The target is the MmyB-like transcription regulator ligand binding domain-containing protein from Actinomycetes.

Target sequence: MSTVPVFVQNGRLDPIAANHLGRALFCFLFEDPERPMNAARFVFLDARAQDFYRDWESTAEQIVAILRTILHTEAGRNPYARALTDLVGELSTRSDQFRTLWASHIVRERRTGIKSIHHPIVGDLDLTYEGMQLAAEPELLLLAYAGVPGSASSDGLQLLAGWVAGKEYPSGAAISVQGNETATGA
Starting binder, the first incumbent: GANKYLDALKSLSIENGGKFSDLEEAILELAAVLAFFEDNPNYDEKDKKAAKKLADEIAEEYEEKYGDDDDDDKKVLKIIQEIKKELKEALSN

Predicted starting complex, target first:
Amino acid sequence: MSTVPVFVQNGRLDPIAANHLGRALFCFLFEDPERPMNAARFVFLDARAQDFYRDWESTAEQIVAILRTILHTEAGRNPYARALTDLVGELSTRSDQFRTLWASHIVRERRTGIKSIHHPIVGDLDLTYEGMQLAAEPELLLLAYAGVPGSASSDGLQLLAGWVAGKEYPSGAAISVQGNETATGA
Amino acid sequence: GANKYLDALKSLSIENGGKFSDLEEAILELAAVLAFFEDNPNYDEKDKKAAKKLADEIAEEYEEKYGDDDDDDKKVLKIIQEIKKELKEALSN
């Protein structure tokens, strides 16, 4: 019943936890399971991002809005404040698109919407998403994605879940409870 | 260093309920670039050129937009020039 991709990112937008389907959905972030790629760095610095996000401009705007909001309200008190500042500095230096969006002063972040993805395994997905700030650790954001029931995107997520289940069923010993991946902090 | 500009912006953010003017956003971006180079000393020549170009573009853009405005805007533009100078000096090592 794990048909909802979920992951958690910190105040710097690093993925720190994800279920199996979440890692499969954002496969480019998790190519190195020991060092998942920062979501903002993927969007602005990785050449694959503009093919992966069919709505790249909307995604880029959301990333900038999130970074600005966190930096404005959490500077000095956020345990990631200097690391976040460094990230903004890197993106401003290395991405003209980031600088242009930062200069446009987009300040509205959206906690719900649609993410349009071209997934390398299952093809095009149009997924609703919801972001929830965790009350106990307000710098953390939980993100969940879903296909509209009965849609091609819902079918695509089910296909991806089946592919993950076949891939995550090892013939050898497992070191965790369910498929050995419920404890991943990536 | 970058922290003095970031600390000043933090104080302004608290007073203004988390809102920054266009000029304060420019200060924030330049201070962020300075912080990146302070914390990442292994930058290459491509990064160095991009940072210098960015600092020049931000300073020129805001001088054109606000250079004839009131005295408060001129003070902010002066801070932008200070960060730009500090960044270029740091990159001259």

Both the structures and the effects on binding described here are computed by prediction models; they are plausible estimates, and nothing has been measured.

Q: Is the Ala50Trp mutant worse at binding the target than the incumbent?

A: Yes, it is predicted to be far worse, so the incumbent stays. Ala50 sits on the binder's third helix, where its small side chain rests against the target's Thr93. With Trp50 the model no longer settles on a trustworthy placement, so there are no new contacts to read. A likely reason is size: a bulky ring may not fit where a methyl group did.

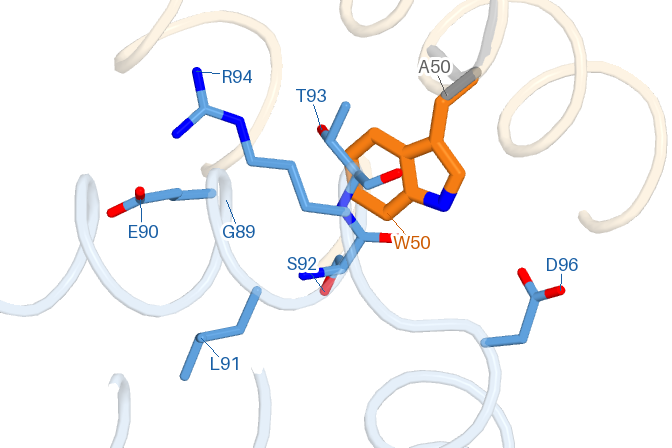
Close-up of Ala50Trp laid onto the earlier design's pose, near target residues Gly89, Glu90, Thr93 and Arg94, with the old side chain gray, the new one orange and the target blue. In every panel, a dashed line is a polar contact in that particular model; the text counts only contacts that most of the models share.

Q: Could you kindly advise me whether Ala35Leu weakens or strengthens the binder's grip on the target?

A: It weakens it, by a large margin in the prediction, and the incumbent stays. Ala35, on the binder's second helix, lightly touches the target's Arg82, Thr85 and Asp86. Leu35 leaves the complex without a dependable modelled pose. The larger side chain probably crowds a spot where the helix runs close to the target.

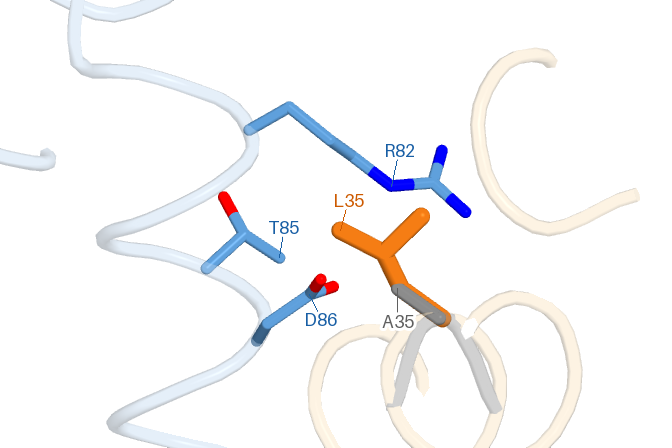
Close-up of Ala35Leu laid onto the earlier design's pose, with target residues Arg82, Thr85 and Asp86.

Q: Would you expect Phe36Trp to loosen this binder's hold on the target?

A: No, it is predicted to tighten it greatly, and this mutant becomes the new incumbent. Phe36, on the second helix, lies against the target's Gly89 and Glu90. Trp36 keeps both neighbours and adds Asp86, Thr93 and Arg94. The wider aromatic surface plausibly covers more of the target, which would suit this stretch of it.

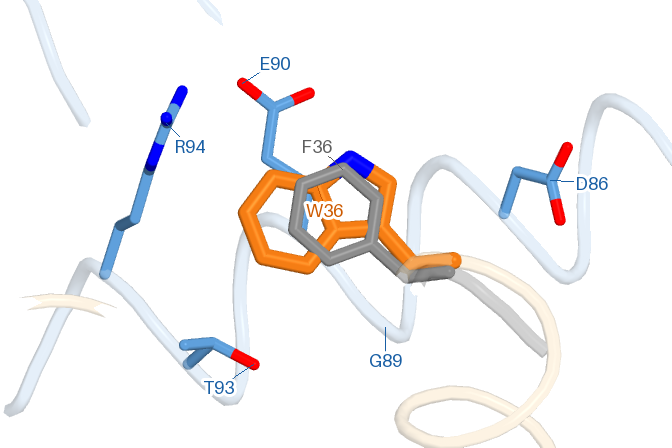
Close-up of Phe36Trp with target residues Asp86, Gly89, Glu90, Thr93 and Arg94.

Q: Do Ala35Gln, Phe37Tyr and Ala50Lys, made together, undermine what the incumbent already does well against the target?

A: Yes, they undermine it badly, according to the prediction, and the Trp36 design remains the incumbent. On the second helix, Gln35 gains hydrogen bonds to the target's Arg82 and Asp86, while Tyr37 loses Phe37's contact with Thr93. On the third, Lys50 still touches Thr93. Elsewhere, binder Lys10 now meets the target's Ala75, but binder Glu38 loses its salt bridge with Arg82. That lost charge pairing may matter more than the added hydrogen bonds, though the three edits cannot be separated.

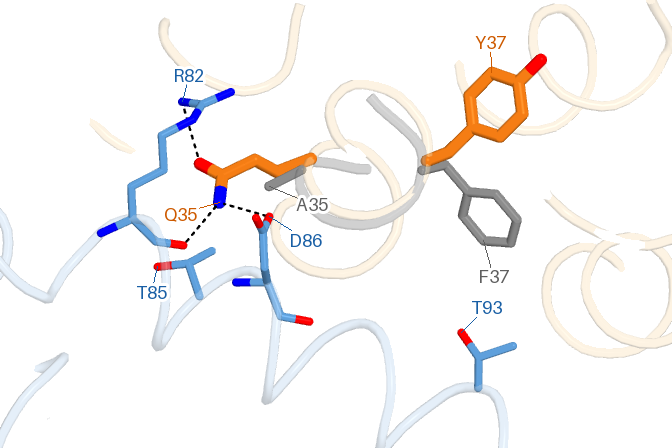
Close-up of Ala35Gln and Phe37Tyr with target residues Arg82, Thr85, Asp86 and Thr93.

Q: I would appreciate it if you could let me know whether the combination of Ala31Gly, Ala32Gln and Val33Ala tends to improve or spoil binding to the target.

A: It tends to spoil it, with a large predicted loss, and the incumbent is kept. All three residues are neighbours on the second helix. Ala31 has no steady contact with the target, Ala32 packs against Thr85 and Val88, and Val33 lies on Gly89. The mutant yields no reliable pose. Glycine tends to loosen helices and glutamine brings polarity to an apolar patch, so either could contribute; the trial does not say which edit does the harm.

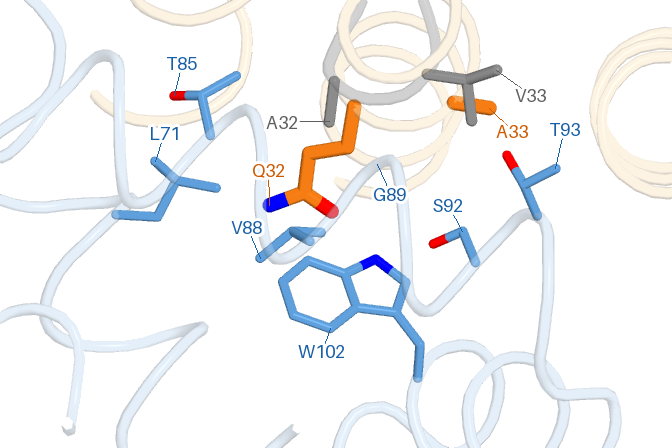
Close-up of Ala32Gln and Val33Ala laid onto the earlier design's pose, near target residues Thr85, Val88 and Gly89.

Q: Is the mutant carrying Phe20Ala, Ala32Ile and Ala50Pro worse at binding the target than the incumbent?

A: Yes, it is predicted to be far worse, and the incumbent holds its place. Phe20, in the loop before the second helix, covers the target's His72; Ala32 sits against Thr85 and Val88; Ala50 touches Thr93. The model finds no placement it can trust once all three change. Proline commonly disrupts a helix, and Ala20 gives up an aromatic ring, but the blame cannot be divided among the edits.

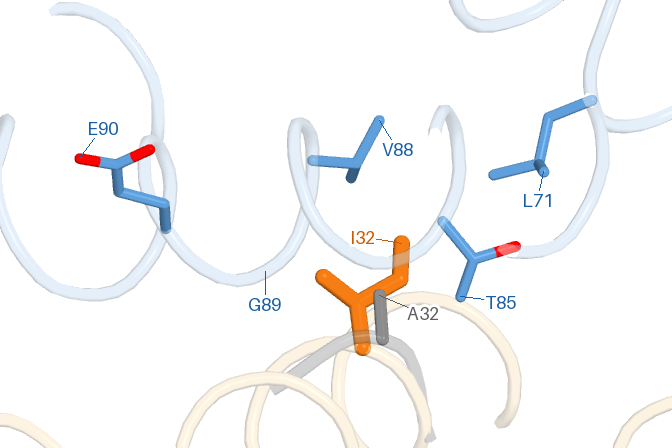
Close-up of Ala32Ile laid onto the earlier design's pose, near target residues Thr85, Val88 and Gly89.

Q: Could you kindly advise me whether Glu25Asn, Trp36Ser and Leu54Lys together weaken or strengthen the binder's grip on the target?

A: They weaken it severely, as modelled, and the incumbent is unchanged. On the second helix, Glu25 forms a salt bridge with the target's Arg68, hydrogen-bonds to His72 and rests on His105, while Trp36 spans Asp86 to Arg94. On the third, Leu54 packs on Ser92 and Arg99. The mutant has no dependable pose. It removes a charge and much apolar surface at once, a plausible cause, but one that leaves the separate shares unknown.

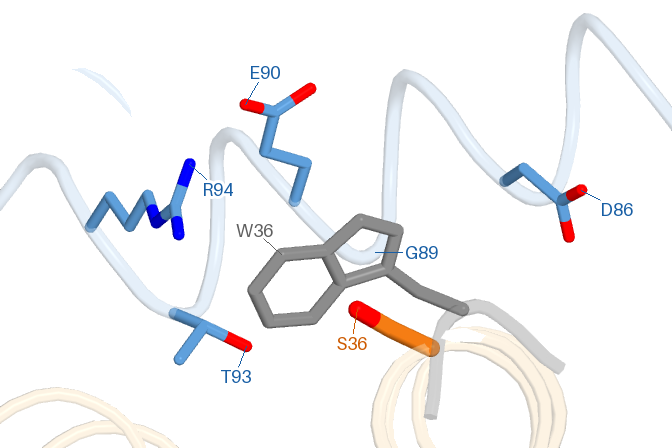
Close-up of Trp36Ser laid onto the earlier design's pose, with target residues Asp86, Gly89, Glu90, Thr93 and Arg94.

Q: Would you expect Glu25Arg to loosen this binder's hold on the target?

A: Yes, it is predicted to loosen it greatly, so the incumbent remains. Here a single edit reverses the charge at position 25. Glu25's links to the target's Arg68, His72 and His105 disappear, the whole binder shifts, and Arg25 pairs with the target's Glu130 instead. Positive Arg25 would probably repel positive Arg68, which fits the move away from the original site.

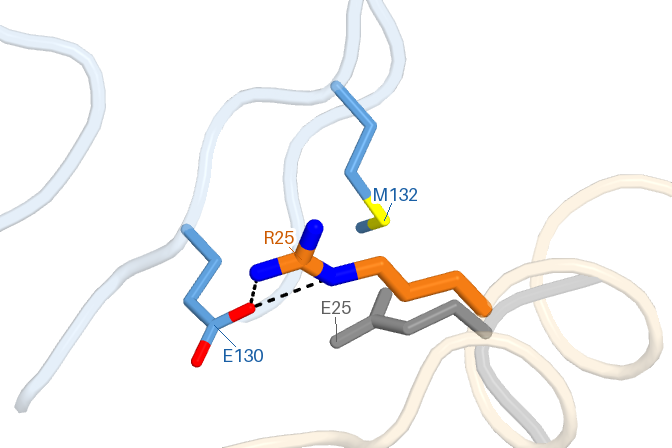
Close-up of Glu25Arg, with the old binder laid onto the new pose, and target residues Glu130 and Met132.

Q: Does Glu38Arg undermine what the incumbent already does well against the target?

A: Yes, it is predicted to undermine it, plainly though less drastically than the edit at position 25, and the incumbent stays. Glu38, on the second helix, forms a salt bridge with the target's Arg82; Arg38 has no steady contact. Binder residues Asn3 and Ala35 also lose Arg82, and Leu28 loses Trp102. Glu25's backbone gains a hydrogen bond to Trp102, and Asp47 now touches Thr93. Swapping attraction for repulsion at Arg82 is the likeliest reason.

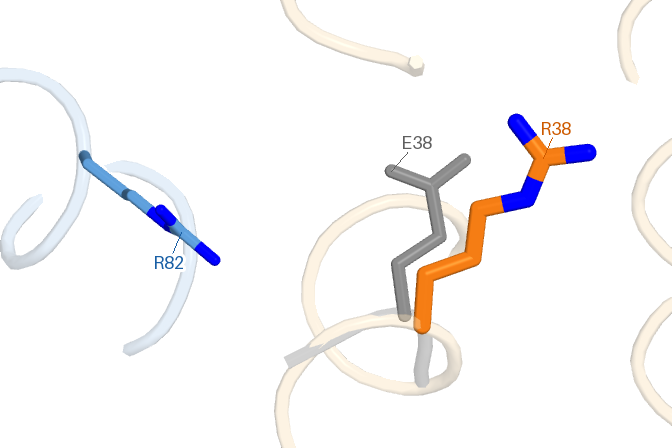
Close-up of Glu38Arg with target residue Arg82.

Q: I would appreciate it if you could let me know whether the Asp39Asn substitution tends to improve or spoil binding to the target.

A: It tends to spoil it, a plain predicted loss, and the incumbent continues. Asp39, on the second helix, pairs with the target's Arg82 but also sits near the like-charged Asp86. Asn39 hydrogen-bonds to Asp86, yet its salt bridge with Arg82 is gone, as are Glu38's salt bridge and Ala35's contact with that same arginine. The negative charge seemingly earns more from Arg82 than it costs beside Asp86.

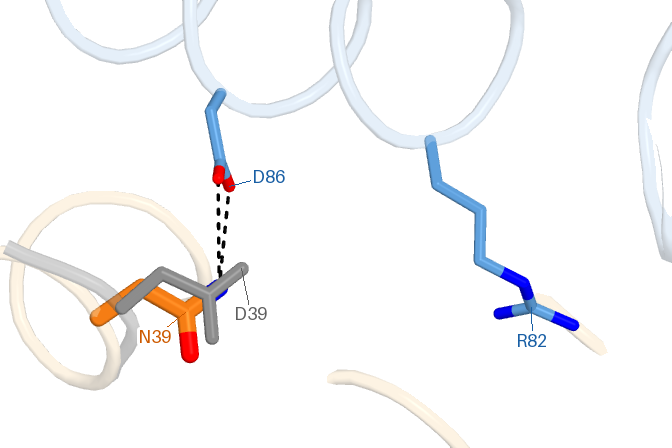
Close-up of Asp39Asn with target residues Arg82 and Asp86.

Q: Is the Trp36Ser mutant, with no other edit, worse at binding the target than the incumbent?

A: Yes, it is predicted to be far worse, and Trp36 stays in the incumbent. This trial isolates one of the edits from the earlier trio with Glu25Asn and Leu54Lys. Trp36 covers the target's Asp86, Gly89, Glu90, Thr93 and Arg94; with Ser36 no trustworthy pose emerges. Serine is too small and polar to replace that aromatic surface, which probably explains the loss.

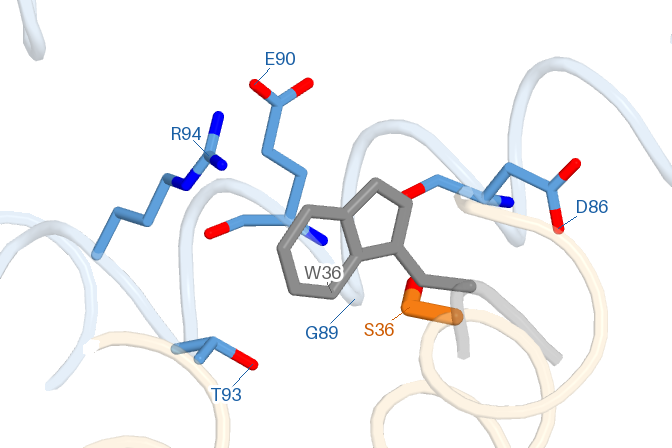
Close-up of Trp36Ser alone, laid onto the earlier design's pose, with target residues Asp86, Gly89, Glu90, Thr93 and Arg94.

Q: Could you kindly advise me whether Ala2Glu, Phe37Asp and Leu54Arg together weaken or strengthen the binder's grip on the target?

A: They weaken it, again by a wide predicted margin, and the incumbent is retained. Ala2, on the first helix, only brushes the target's Arg82. Phe37, on the second, packs on Thr93, and Leu54, on the third, on Ser92 and Arg99. The mutant has no reliable pose. Putting charges in place of two apolar contact residues is a plausible cause, and Arg54 would also face the like-charged Arg99, but no single edit can be singled out.

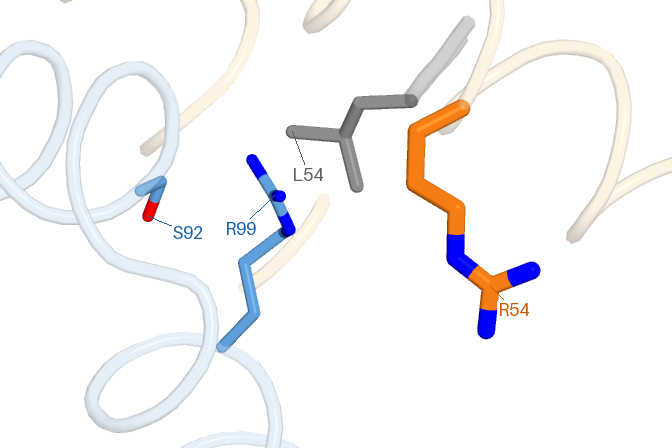
Close-up of Leu54Arg laid onto the earlier design's pose, with target residues Ser92 and Arg99.

Q: Would you expect Lys10Tyr, Leu23Val and Glu29Gln, made together, to loosen this binder's hold on the target?

A: No, they are predicted to tighten it, a plain gain, and this mutant becomes the new incumbent. On the first helix, Lys10 lies close to the target's like-charged Arg77; Tyr10's side chain instead hydrogen-bonds to the backbone of Leu71. On the second, residue 23 has no steady contact before or after, and Gln29 keeps Glu29's contacts with Ser92 and Trp102. Glu25 gains packing on Arg68 and a backbone hydrogen bond to Trp102, while Leu54 loses Ser92. Relief from repulsion at position 10 may help, but the edits are not tested apart.

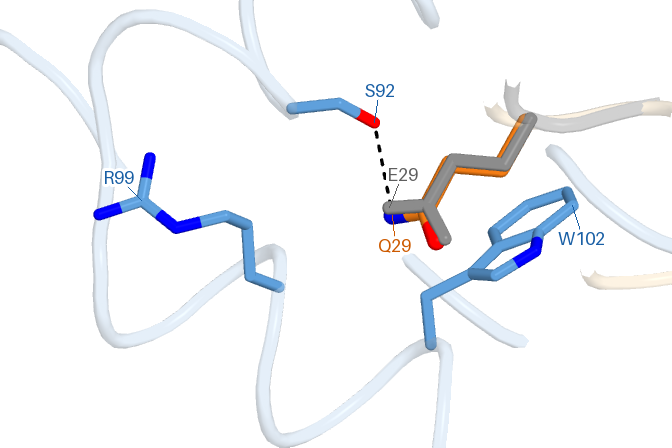
Close-up of Glu29Gln with target residues Ser92, Arg99 and Trp102.

Q: Do Leu28Tyr, Phe37Ile and Ala51Glu, as a set, undermine what the incumbent already does well against the target?

A: Yes, the prediction has them undermining it heavily, so the incumbent stands. On the second helix, Tyr28 keeps Leu28's contacts with the target's Leu71 and Trp102 and adds Thr85 and Val88, but Ile37 loses Thr93. On the third, Glu51 packs on Thr93. Elsewhere, Val33 lets go of Gly89 and Ala35's backbone loses its hydrogen bond to Arg82, while Phe20 trades packing on His72 for Leu71. The contacts do not fully explain so large a drop.

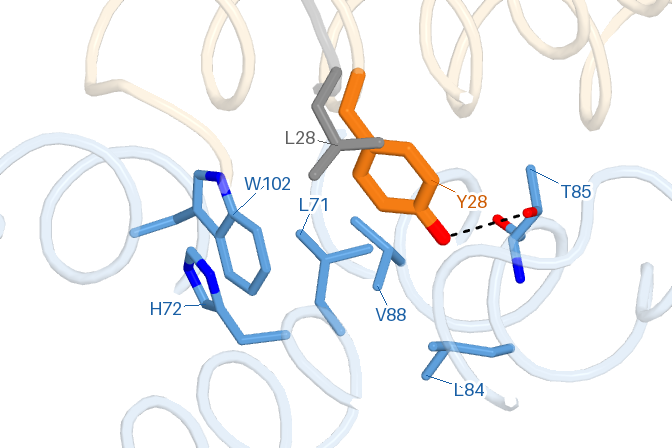
Close-up of Leu28Tyr with target residues Leu71, Thr85, Val88 and Trp102.

Q: I would appreciate it if you could let me know whether the Ala32Ser substitution tends to improve or spoil binding to the target.

A: It seems to do neither: predicted binding is about the same, and the incumbent is left as it was. Ser32, on the second helix, packs on the target's Thr85 and Val88 just as Ala32 does. The two side chains are close in size, which probably explains the tie.

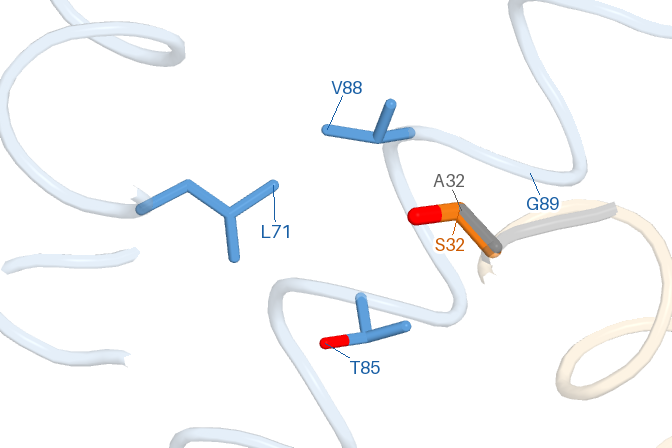
Close-up of Ala32Ser with target residues Leu71, Thr85, Val88 and Gly89.

Q: Which design is the overall best?

A: It is the one combining Phe36Trp with Lys10Tyr, Leu23Val and Glu29Gln, and it is predicted to bind far better than the starting binder.

Final binder sequence: GANKYLDALYSLSIENGGKFSDVEEAILQLAAVLAWFEDNPNYDEKDKKAAKKLADEIAEEYEEKYGDDDDDDKKVLKIIQEIKKELKEALSN

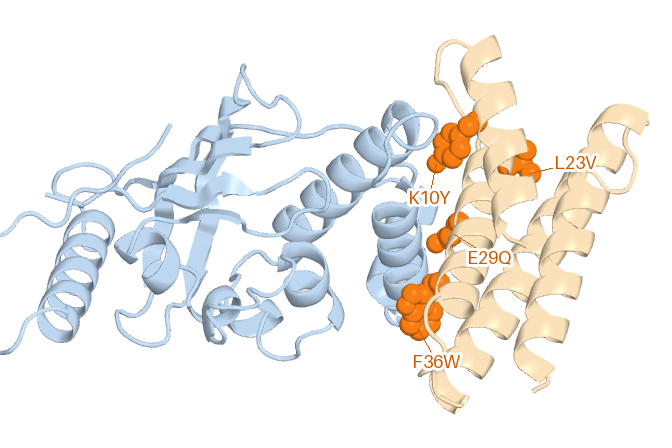
The whole final complex, with the target pale blue, the binder pale orange and the side chains that differ from the start shown as orange spheres.

Q: What, then, does this target want from a binder?

A: The predictions favor a second helix that does most of the work. At position 36 they favor a broad aromatic: Trp36 beats Phe36, and serine alone is ruinous. Around the target's Arg82 they favor negative charge, since Glu38Arg and Asp39Asn each cost binding alone. Glu25 suits Arg68 and its histidine neighbours, and reversing its charge moves the binder off the site.

Small residues look best where the helices run close. Leucine at 35 and tryptophan at 50 each fail alone, while position 32 accepts serine as readily as alanine. Apolar Phe20, Leu28, Val33, Phe37 and Leu54 seem worth keeping, but with less certainty, because their replacements are only tried alongside other edits. The same doubt covers the benefit of Tyr10, Val23 and Gln29. What to avoid is bulk at the tight alanines, lost aromatic surface at 36, and positive charge facing Arg68 or Arg82. Extra contacts alone are a poor guide, as the Gln35 and Tyr28 mutants show.